The target was a metallophosphoesterase from Alphaproteobacteria, or possibly one domain of that protein. Its binding site spread over helices and loops, where a hydrophobic patch was bordered by positively charged side chains.

Target sequence: MTFIAHLTDLHFGAEDPAVVSALSAELRAEPPDLVAVSGDLTMRARRREFRAARAFLDGLGAPVLAVPGNHDITPFALIERFLDPYARWRQEIAPETEPAWCNGHVAVIGLNTARRFGEHMDWSRGRVTSKRLGGLGARMEALPPELVRIVVAHHPLVPPEGGPRVTLAGGARRALAAMTRHRVRLVLAGHLHRGYARLASAAIDAPLIVQGATSTSVRLRGEPNAYNRIRIGPDGTPVLTVRVWDGQGWTTRARPGEEPVGSEDTLRARELGVPGA

Starting design, a 74-residue minibinder: MEIIEFILEDDDDDDDDDNEKLKVKMRFFKLPDGKILVIMELRDKDGNKEKLVALLDEDGDIIYAKIFTEDPSN

This is the structural model for those sequences.
Amino acid sequence: MTFIAHLTDLHFGAEDPAVVSALSAELRAEPPDLVAVSGDLTMRARRREFRAARAFLDGLGAPVLAVPGNHDITPFALIERFLDPYARWRQEIAPETEPAWCNGHVAVIGLNTARRFGEHMDWSRGRVTSKRLGGLGARMEALPPELVRIVVAHHPLVPPEGGPRVTLAGGARRALAAMTRHRVRLVLAGHLHRGYARLASAAIDAPLIVQGATSTSVRLRGEPNAYNRIRIGPDGTPVLTVRVWDGQGWTTRARPGEEPVGSEDTLRARELGVPGA
Amino acid sequence: MEIIEFILEDDDDDDDDDNEKLKVKMRFFKLPDGKILVIMELRDKDGNKEKLVALLDEDGDIIYAKIFTEDPSN
């Protein structure tokens, strides 16, 4: 049994301190084997924001794997951004942007979907480059075949079922095809500040894509703060439990069909991801 | 060729006075071999100029880059 806490879009600089404090307490009370953070640790990539994120993560007392999101690259120091977009990340968070964590049961691989620049001033959109996809493939080929394979990325690779159109990471189709070939079981992601889970496709061995709502930011998009608790059983079967902030504390989200808020219907579309289309 | 121009109004993380303005002009040239040439020109409120010329591969990684600086007091 492996327990992974999936956090995302922390946005230190715009965090809710009560939520941060309560999340830290909850994770210390029931420590995961790994805290996986799917990007956007900071609001504007300020060094003080990185340091606040580091202090929060250090206080959890569990191993941390994090990938950068688009907010983790400075929007201000443009020469720095262009020449070395991850300088602040390396200084304050971790030496790698595509880290790995393994125990005897699961392997978790970070995939960096953030971009240095993009066309049309939309630098927030992600991309999976050919180089990064090749690197992911090589790392997967090196893994023992019995490990349950998990990828952590920031940007979305699939839209919510029945929900609004969203901009996906460039290269999402190629990335999903490669992940299916390498038997990736789960992909943990963020960016949209909306939670949902779905199969990437109807293909046999398609990964389950788990998107998270912002875990700690005051910048909500129709959902309260949330984080995902993921338990991988001995047979590799993942069980997803969504913890939601209700203004006073963390509560487990109601089962499908017991949904208390109508706007959540577009974000909870078919948790197992097999629509009639 | 794509040209992007804007004014950047913001501070770095160590500056309490955040009313800094930079005029930014970026030009992107897609080359026949799939590489991208980027020319970025920055001008602050005092007229100081910085210019970055960079060659990127098809994945957007830097192959080569050089910075040029011009002092308006020349």

The target's patch comprised F76, L78, I79, F82, L83, F117, M121 and W123. Around it lay R46, R47 and R88, along with R115, R116, R127 and K131. The binder met the patch with nonpolar side chains from its strands and reached the charged border with aspartate-bearing loops. All structures and outcomes here were computed, with each effect inferred by comparing predicted complexes, and none was measured.

## Step 1: position 60

Swapping G to E at position 60 was predicted to favor complex formation strongly. The glycine, in a binder loop, had offered only a backbone hydrogen bond to target R116. Glutamate kept that bond, formed salt bridges with target R115 and R127, and lay against F117. Its carboxylate probably answered positive charge that glycine had left unmet. This design became the running best.

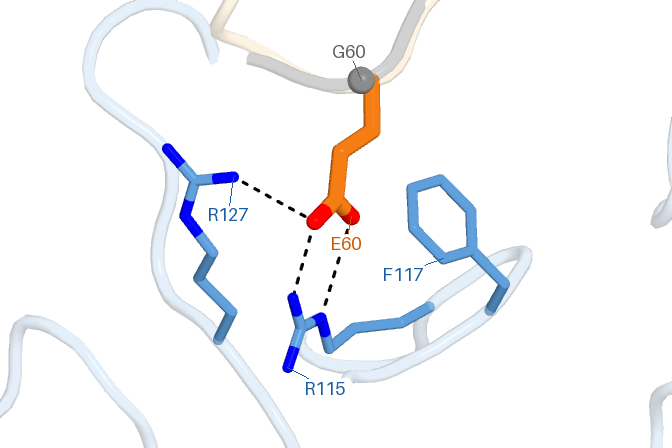
G to E at position 60 near target R115, F117 and R127, with the old residue in gray, the new one in orange and the target's residues in blue. In every panel, a dashed line is a polar contact in that particular model; the description keeps to bonds found in a majority of the models.

## Step 2: positions 8 and 24

L to Q at position 8, with V to A at position 24, was unfavorable in the model. On the binder's first strand, L8 had covered target F76 and L78, whereas glutamine only grazed P75. On the second, V24 had met target L78, and alanine made no lasting contact. Either the added polarity or the lost bulk could have weakened the hydrophobic fit. Neither swap was kept.

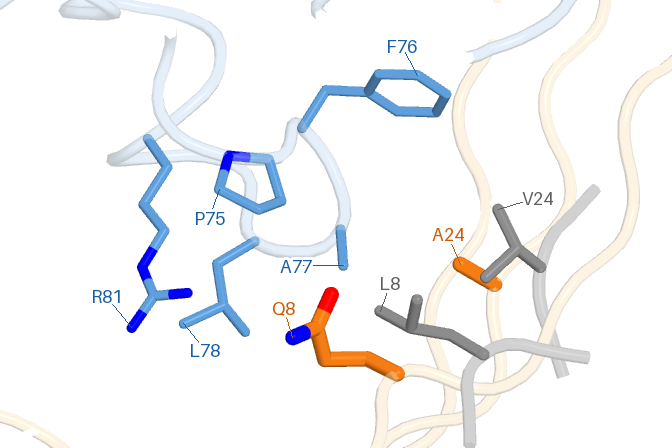
L to Q at position 8 and V to A at position 24, with target P75, F76 and L78.

## Step 3: position 50

With the running best as the baseline, E to S at position 50 lowered predicted affinity. The glutamate, on the fourth strand, had rested against target I79, and serine lost that contact. Binder D12 also gave up its salt bridge with target R88. Glutamate's methylene groups can cover a nonpolar neighbor, so its length may have been what mattered. E50 stayed.

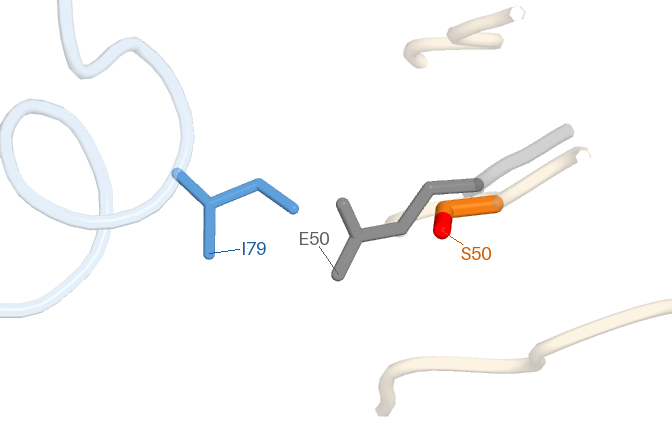
E to S at position 50, with target I79.

## Step 4: positions 6 and 13

F to I at position 6, with D to W at position 13, greatly reduced modelled target engagement. The ring of F6, on the first strand, had lain against target L78 and M121, but isoleucine merely brushed W123. Neither residue at loop position 13 held a persistent contact. The binder settled into a different placement, and its I4 left target M121. Losing the ring was a plausible cause, though not separable from the loop change. Both swaps were dropped.

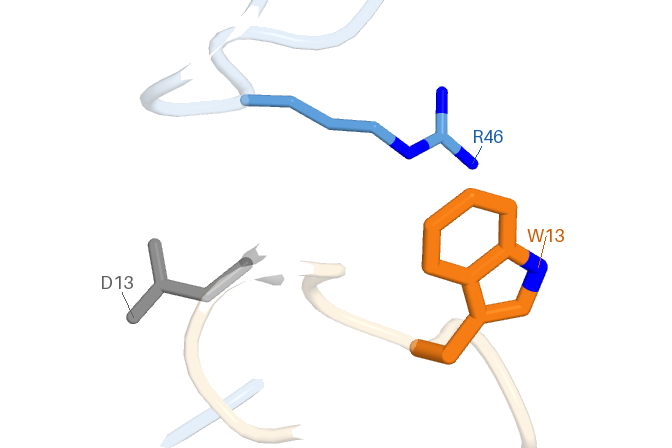
D to W at position 13 near target R46, with the old binder superimposed on the new pose.

## Step 5: positions 10 and 12

D to L at position 10 and D to V at position 12 were together predicted to disfavor complex formation strongly. In the binder's acidic loop, D10 had paired with target R44 and D12 with R88, and both had touched F76. D12 had also made a backbone hydrogen bond to target R46. Leucine instead met target L78, while valine only skimmed F76. The new nonpolar contact, and relief from like charge near target E80, apparently did not repay the lost salt bridges. The aspartates stayed.

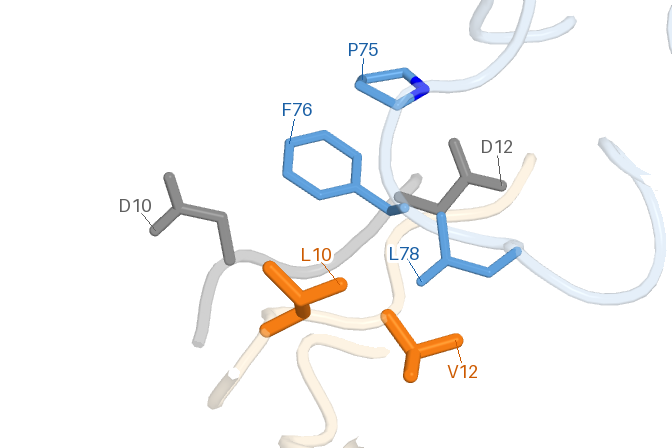
D to L at position 10 and D to V at position 12 near target P75, F76 and L78, with the old binder superimposed on the new pose.

## Step 6: positions 54 and 56

A to V at position 54, with L to Y at position 56, came out favorable in the prediction. Both lay on the fourth strand, where neither version of residue 54 engaged the target consistently. L56 had touched target F117. Tyrosine extended across F82, R116 and F117 and hydrogen-bonded to the backbone of F82. A ring with a polar tip suited this aromatic surface with its accessible backbone, although valine may also have contributed. Both swaps entered the running best.

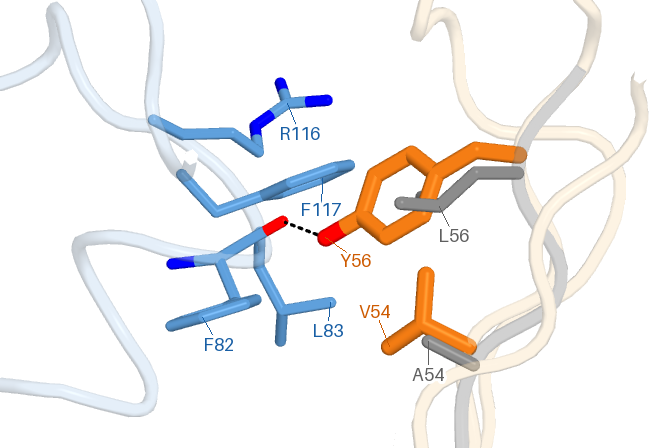
A to V at position 54 and L to Y at position 56, with target F82, L83, R116 and F117.

## Step 7: positions 36 and 56

Against the new running best, I to L at position 36 with Y to L at position 56 lowered predicted affinity. Residue 36, on the third strand, touched target F117 in either form. Leucine at 56 also kept F117 but lost the tyrosine's hydrogen bond and its contacts with F82 and R116. Since V54 was still present, this strengthened the case for tyrosine, without excluding a cost at position 36. The pair was discarded.

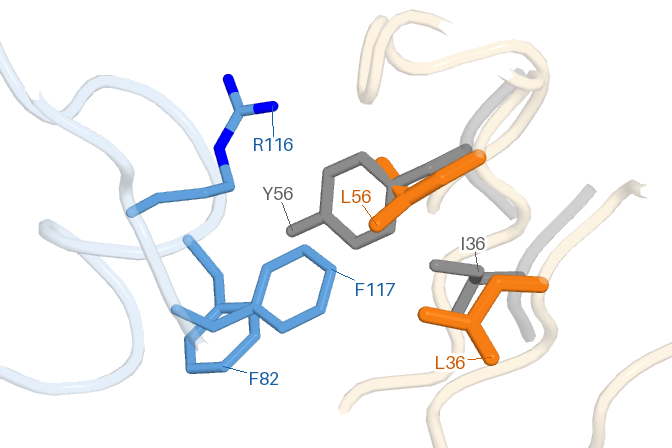
I to L at position 36 and Y to L at position 56, with target F82, R116 and F117.

## Step 8: positions 11 and 40

D to E at position 11, with M to Y at position 40, sharply reduced predicted engagement. Loop residue D11 had made a backbone hydrogen bond to target R46, and M40, on the third strand, had nestled against L78 and I79. The variant could not be placed reliably on the target, so its contacts were unknown. A rigid ring may have fitted poorly where flexible methionine had lain. Neither swap was retained.

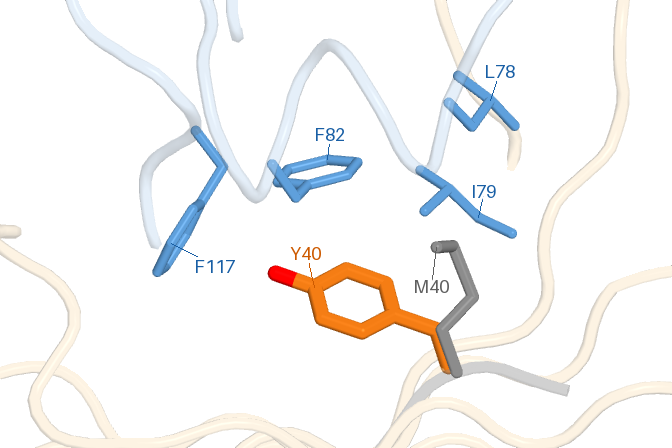
M to Y at position 40, with target L78, I79, F82 and F117.

## Step 9: positions 13 and 50

D to V at position 13 and E to A at position 50 were predicted to disfavor complex formation by a wide margin. D13 had hovered near target R46, R47, R48 and R88, and E50 had touched I79. Neither replacement held a contact, and the binder moved on the target. Shortening residue 50 had already hurt in step 3, and removing a negative charge near the arginines may have added to the loss. The running best was unchanged.

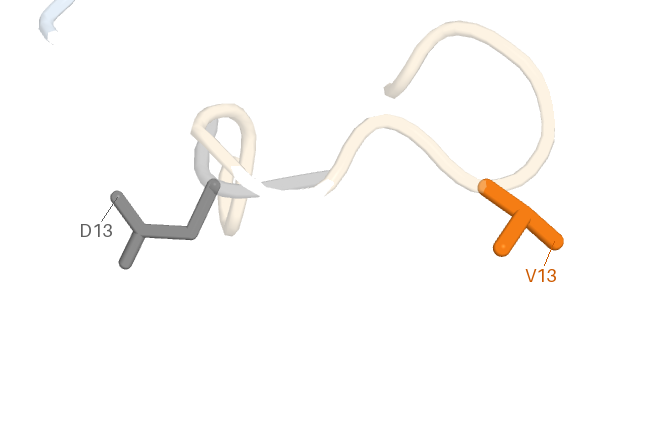
D to V at position 13, with the old binder superimposed on the new pose and no target residue near enough to draw.

## Step 10: positions 4 and 62

I to T at position 4, with I to V at position 62, had no appreciable computed effect. Threonine on the first strand met target M121 as isoleucine had. At loop position 62, contact with target L83 gave way to glancing touches on F82, L83 and R116. Both sites seemed to tolerate a slightly smaller branched side chain, but the swaps were not adopted.

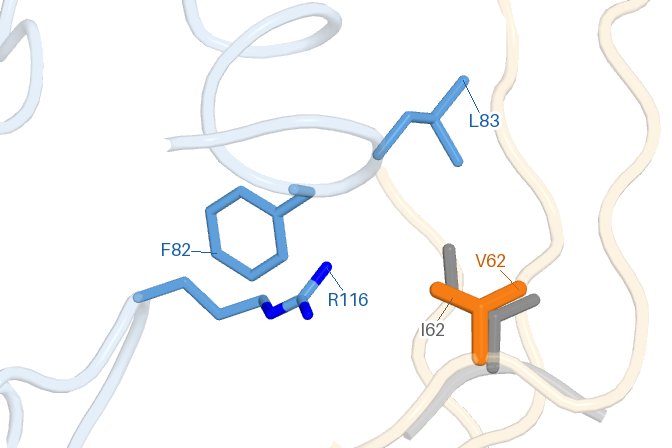
I to V at position 62, with target F82, L83 and R116.

## Step 11: positions 12 and 40

Relative to the running best, D to V at position 12 with M to R at position 40 greatly lowered predicted affinity. No dependable complex emerged from which to read new contacts. The swaps removed the aspartate paired with target R88 and put a charge where methionine had met L78 and I79. Either could have been costly, and both were set aside.

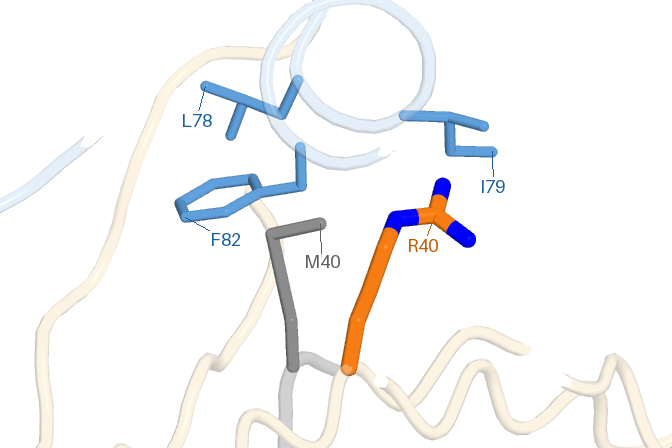
M to R at position 40, with target L78, I79 and F82.

## Step 12: positions 24 and 28

V to K at position 24, with F to V at position 28, left modelled engagement far below the running best. On the second strand, lysine still reached target L78, but carried a charge to a hydrophobic surface. F28 had lain against target F82 and F117, and valine held neither. Binder L8 also lost target F76. The nonpolar fit had probably suffered, through one swap or both, and neither was kept.

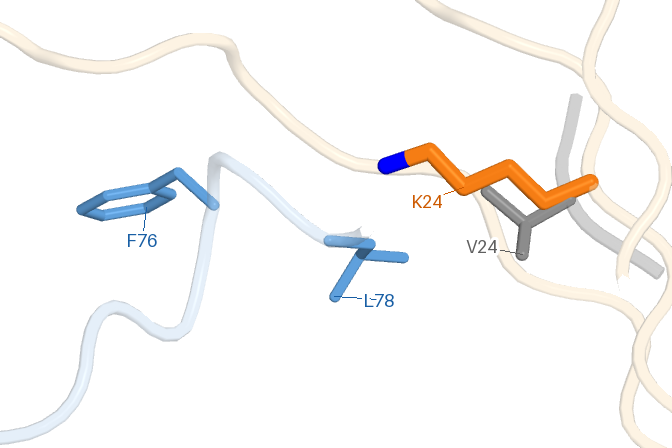
V to K at position 24, with target F76 and L78.

## Step 13: position 11

D to S at position 11 was predicted to leave complex formation essentially unaffected. Serine preserved the hydrogen bond to target R46, which came from the binder's backbone and needed no carboxylate. This tolerance hinted that the tyrosine had been the larger problem in step 8, although glutamate at 11 was never tested alone. D11 remained.

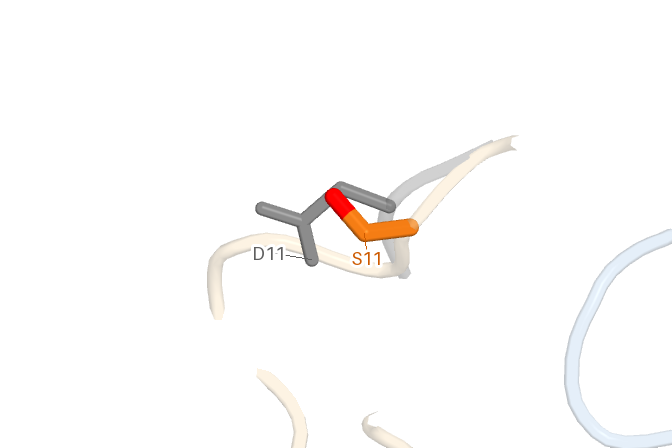
D to S at position 11, with no target residue near enough to draw.

## Step 14: positions 8 and 61

L to F at position 8, with D to Y at position 61, was strongly unfavorable in the model. Phenylalanine met target F76 and L78, as leucine had. In the loop, tyrosine lay against target K131 but could not replace aspartate's salt bridge to it. Binder D59 also lost its hydrogen bond to the backbone of K131, and binder M40 left target I79. Lost charge pairing and crowding by the larger residue 8 were both possible causes. The pair was not carried forward.

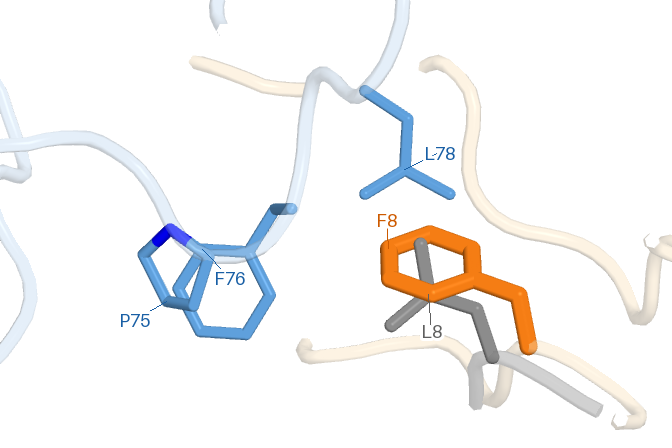
L to F at position 8, with target P75, F76 and L78.

## Step 15: positions 4 and 28

Measured against the running best in the model, I to V at position 4 with F to K at position 28 lowered predicted affinity. Valine kept the contact with target M121. Lysine retained target F117 and hydrogen-bonded to the backbone of G118, but gave up F82, as did binder Y56. Together with step 12, this suggested that position 28 needed its ring to span both target phenylalanines. Neither swap was kept.

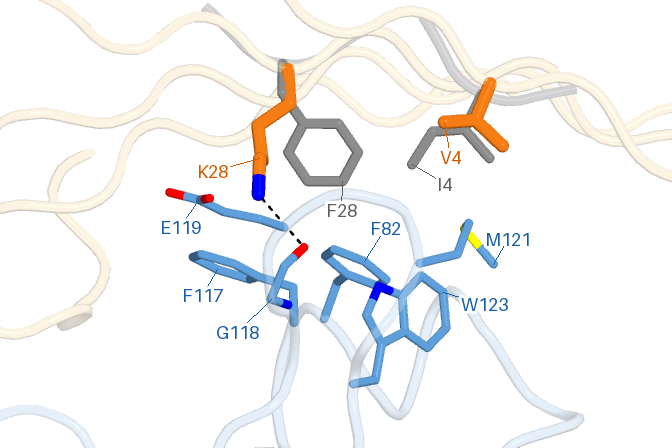
I to V at position 4 and F to K at position 28, with target F82, F117, G118 and M121.

## Step 16: positions 4 and 9

I to Y at position 4, with E to I at position 9, improved predicted target engagement. Tyrosine kept target M121 and also reached H120. Further along the first strand, isoleucine lightly touched target F76, where glutamate had made no stable contact. Binder D14 gained a salt bridge with target R47. The ring's wider coverage offered one explanation, but neither swap was tried alone. Both joined the running best.

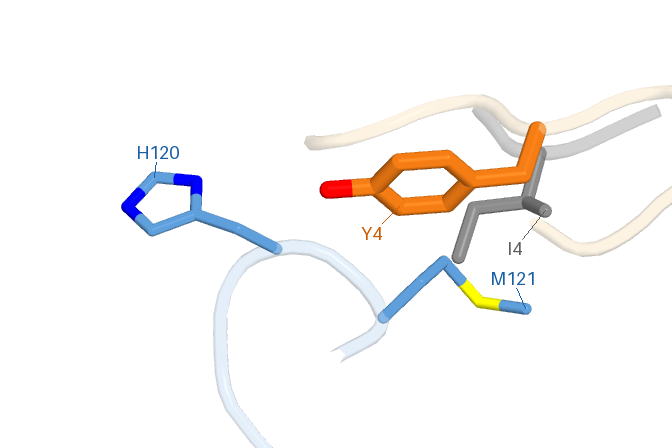
I to Y at position 4, with target H120 and M121.

## Step 17: position 58

E to K at position 58 was predicted to leave complex formation about where it stood. This loop residue hydrogen-bonded to target R127 through its backbone, and the bond survived the charge reversal. Elsewhere, binder D13 took over the salt bridge to target R47 from D14. The side chain at 58 seemed to matter little, and E58 stayed.

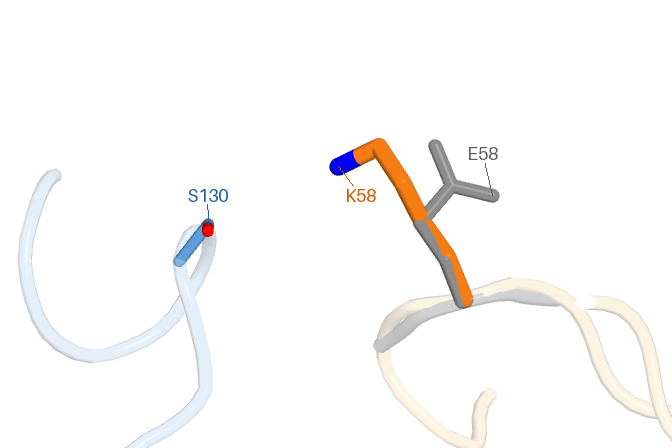
E to K at position 58, with target S130.

## The design and its target

The design from step 16 was the best overall: MEIYEFILIDDDDDDDDDNEKLKVKMRFFKLPDGKILVIMELRDKDGNKEKLVVLYDEDEDIIYAKIFTEDPSN

It carried I to Y at position 4, E to I at 9, A to V at 54, L to Y at 56 and G to E at 60. Its interface was modelled with confidence, and it was predicted to bind far better than the starting design.

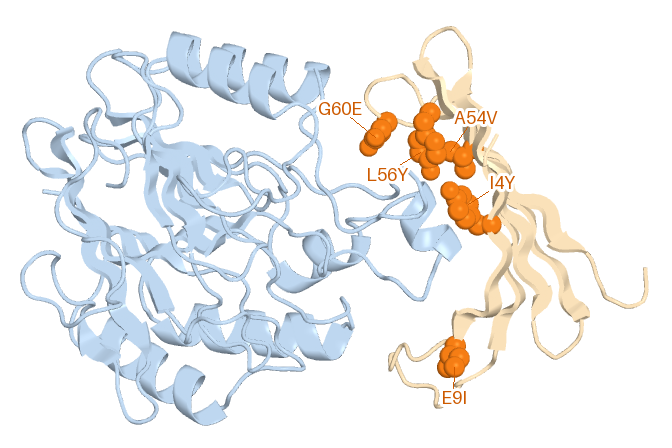
The whole final complex, with the target in pale blue, the binder in pale orange and the side chains that differ from the start as orange spheres.

The predictions favored a nonpolar binder face over the target's patch: L8, V24 and M40 around target L78, F6 against M121, and F28 across F82 and F117. They also favored tyrosine at 56, reaching the backbone of target F82, and at 4, beside H120 and M121. Evidence for these positions came from paired swaps and was therefore less certain.

At the border, the predictions favored acidic side chains: most clearly E60, between target R115 and R127, and probably D12 near R88 and D61 near K131. Position 50 did better with glutamate than with a short side chain, while positions 11 and 58, which bonded through their backbones, each tolerated a swap. The changes to avoid, as modelled, were shrinking or charging the hydrophobic face, putting a ring at position 40, and trading the border's salt bridges for nonpolar contact.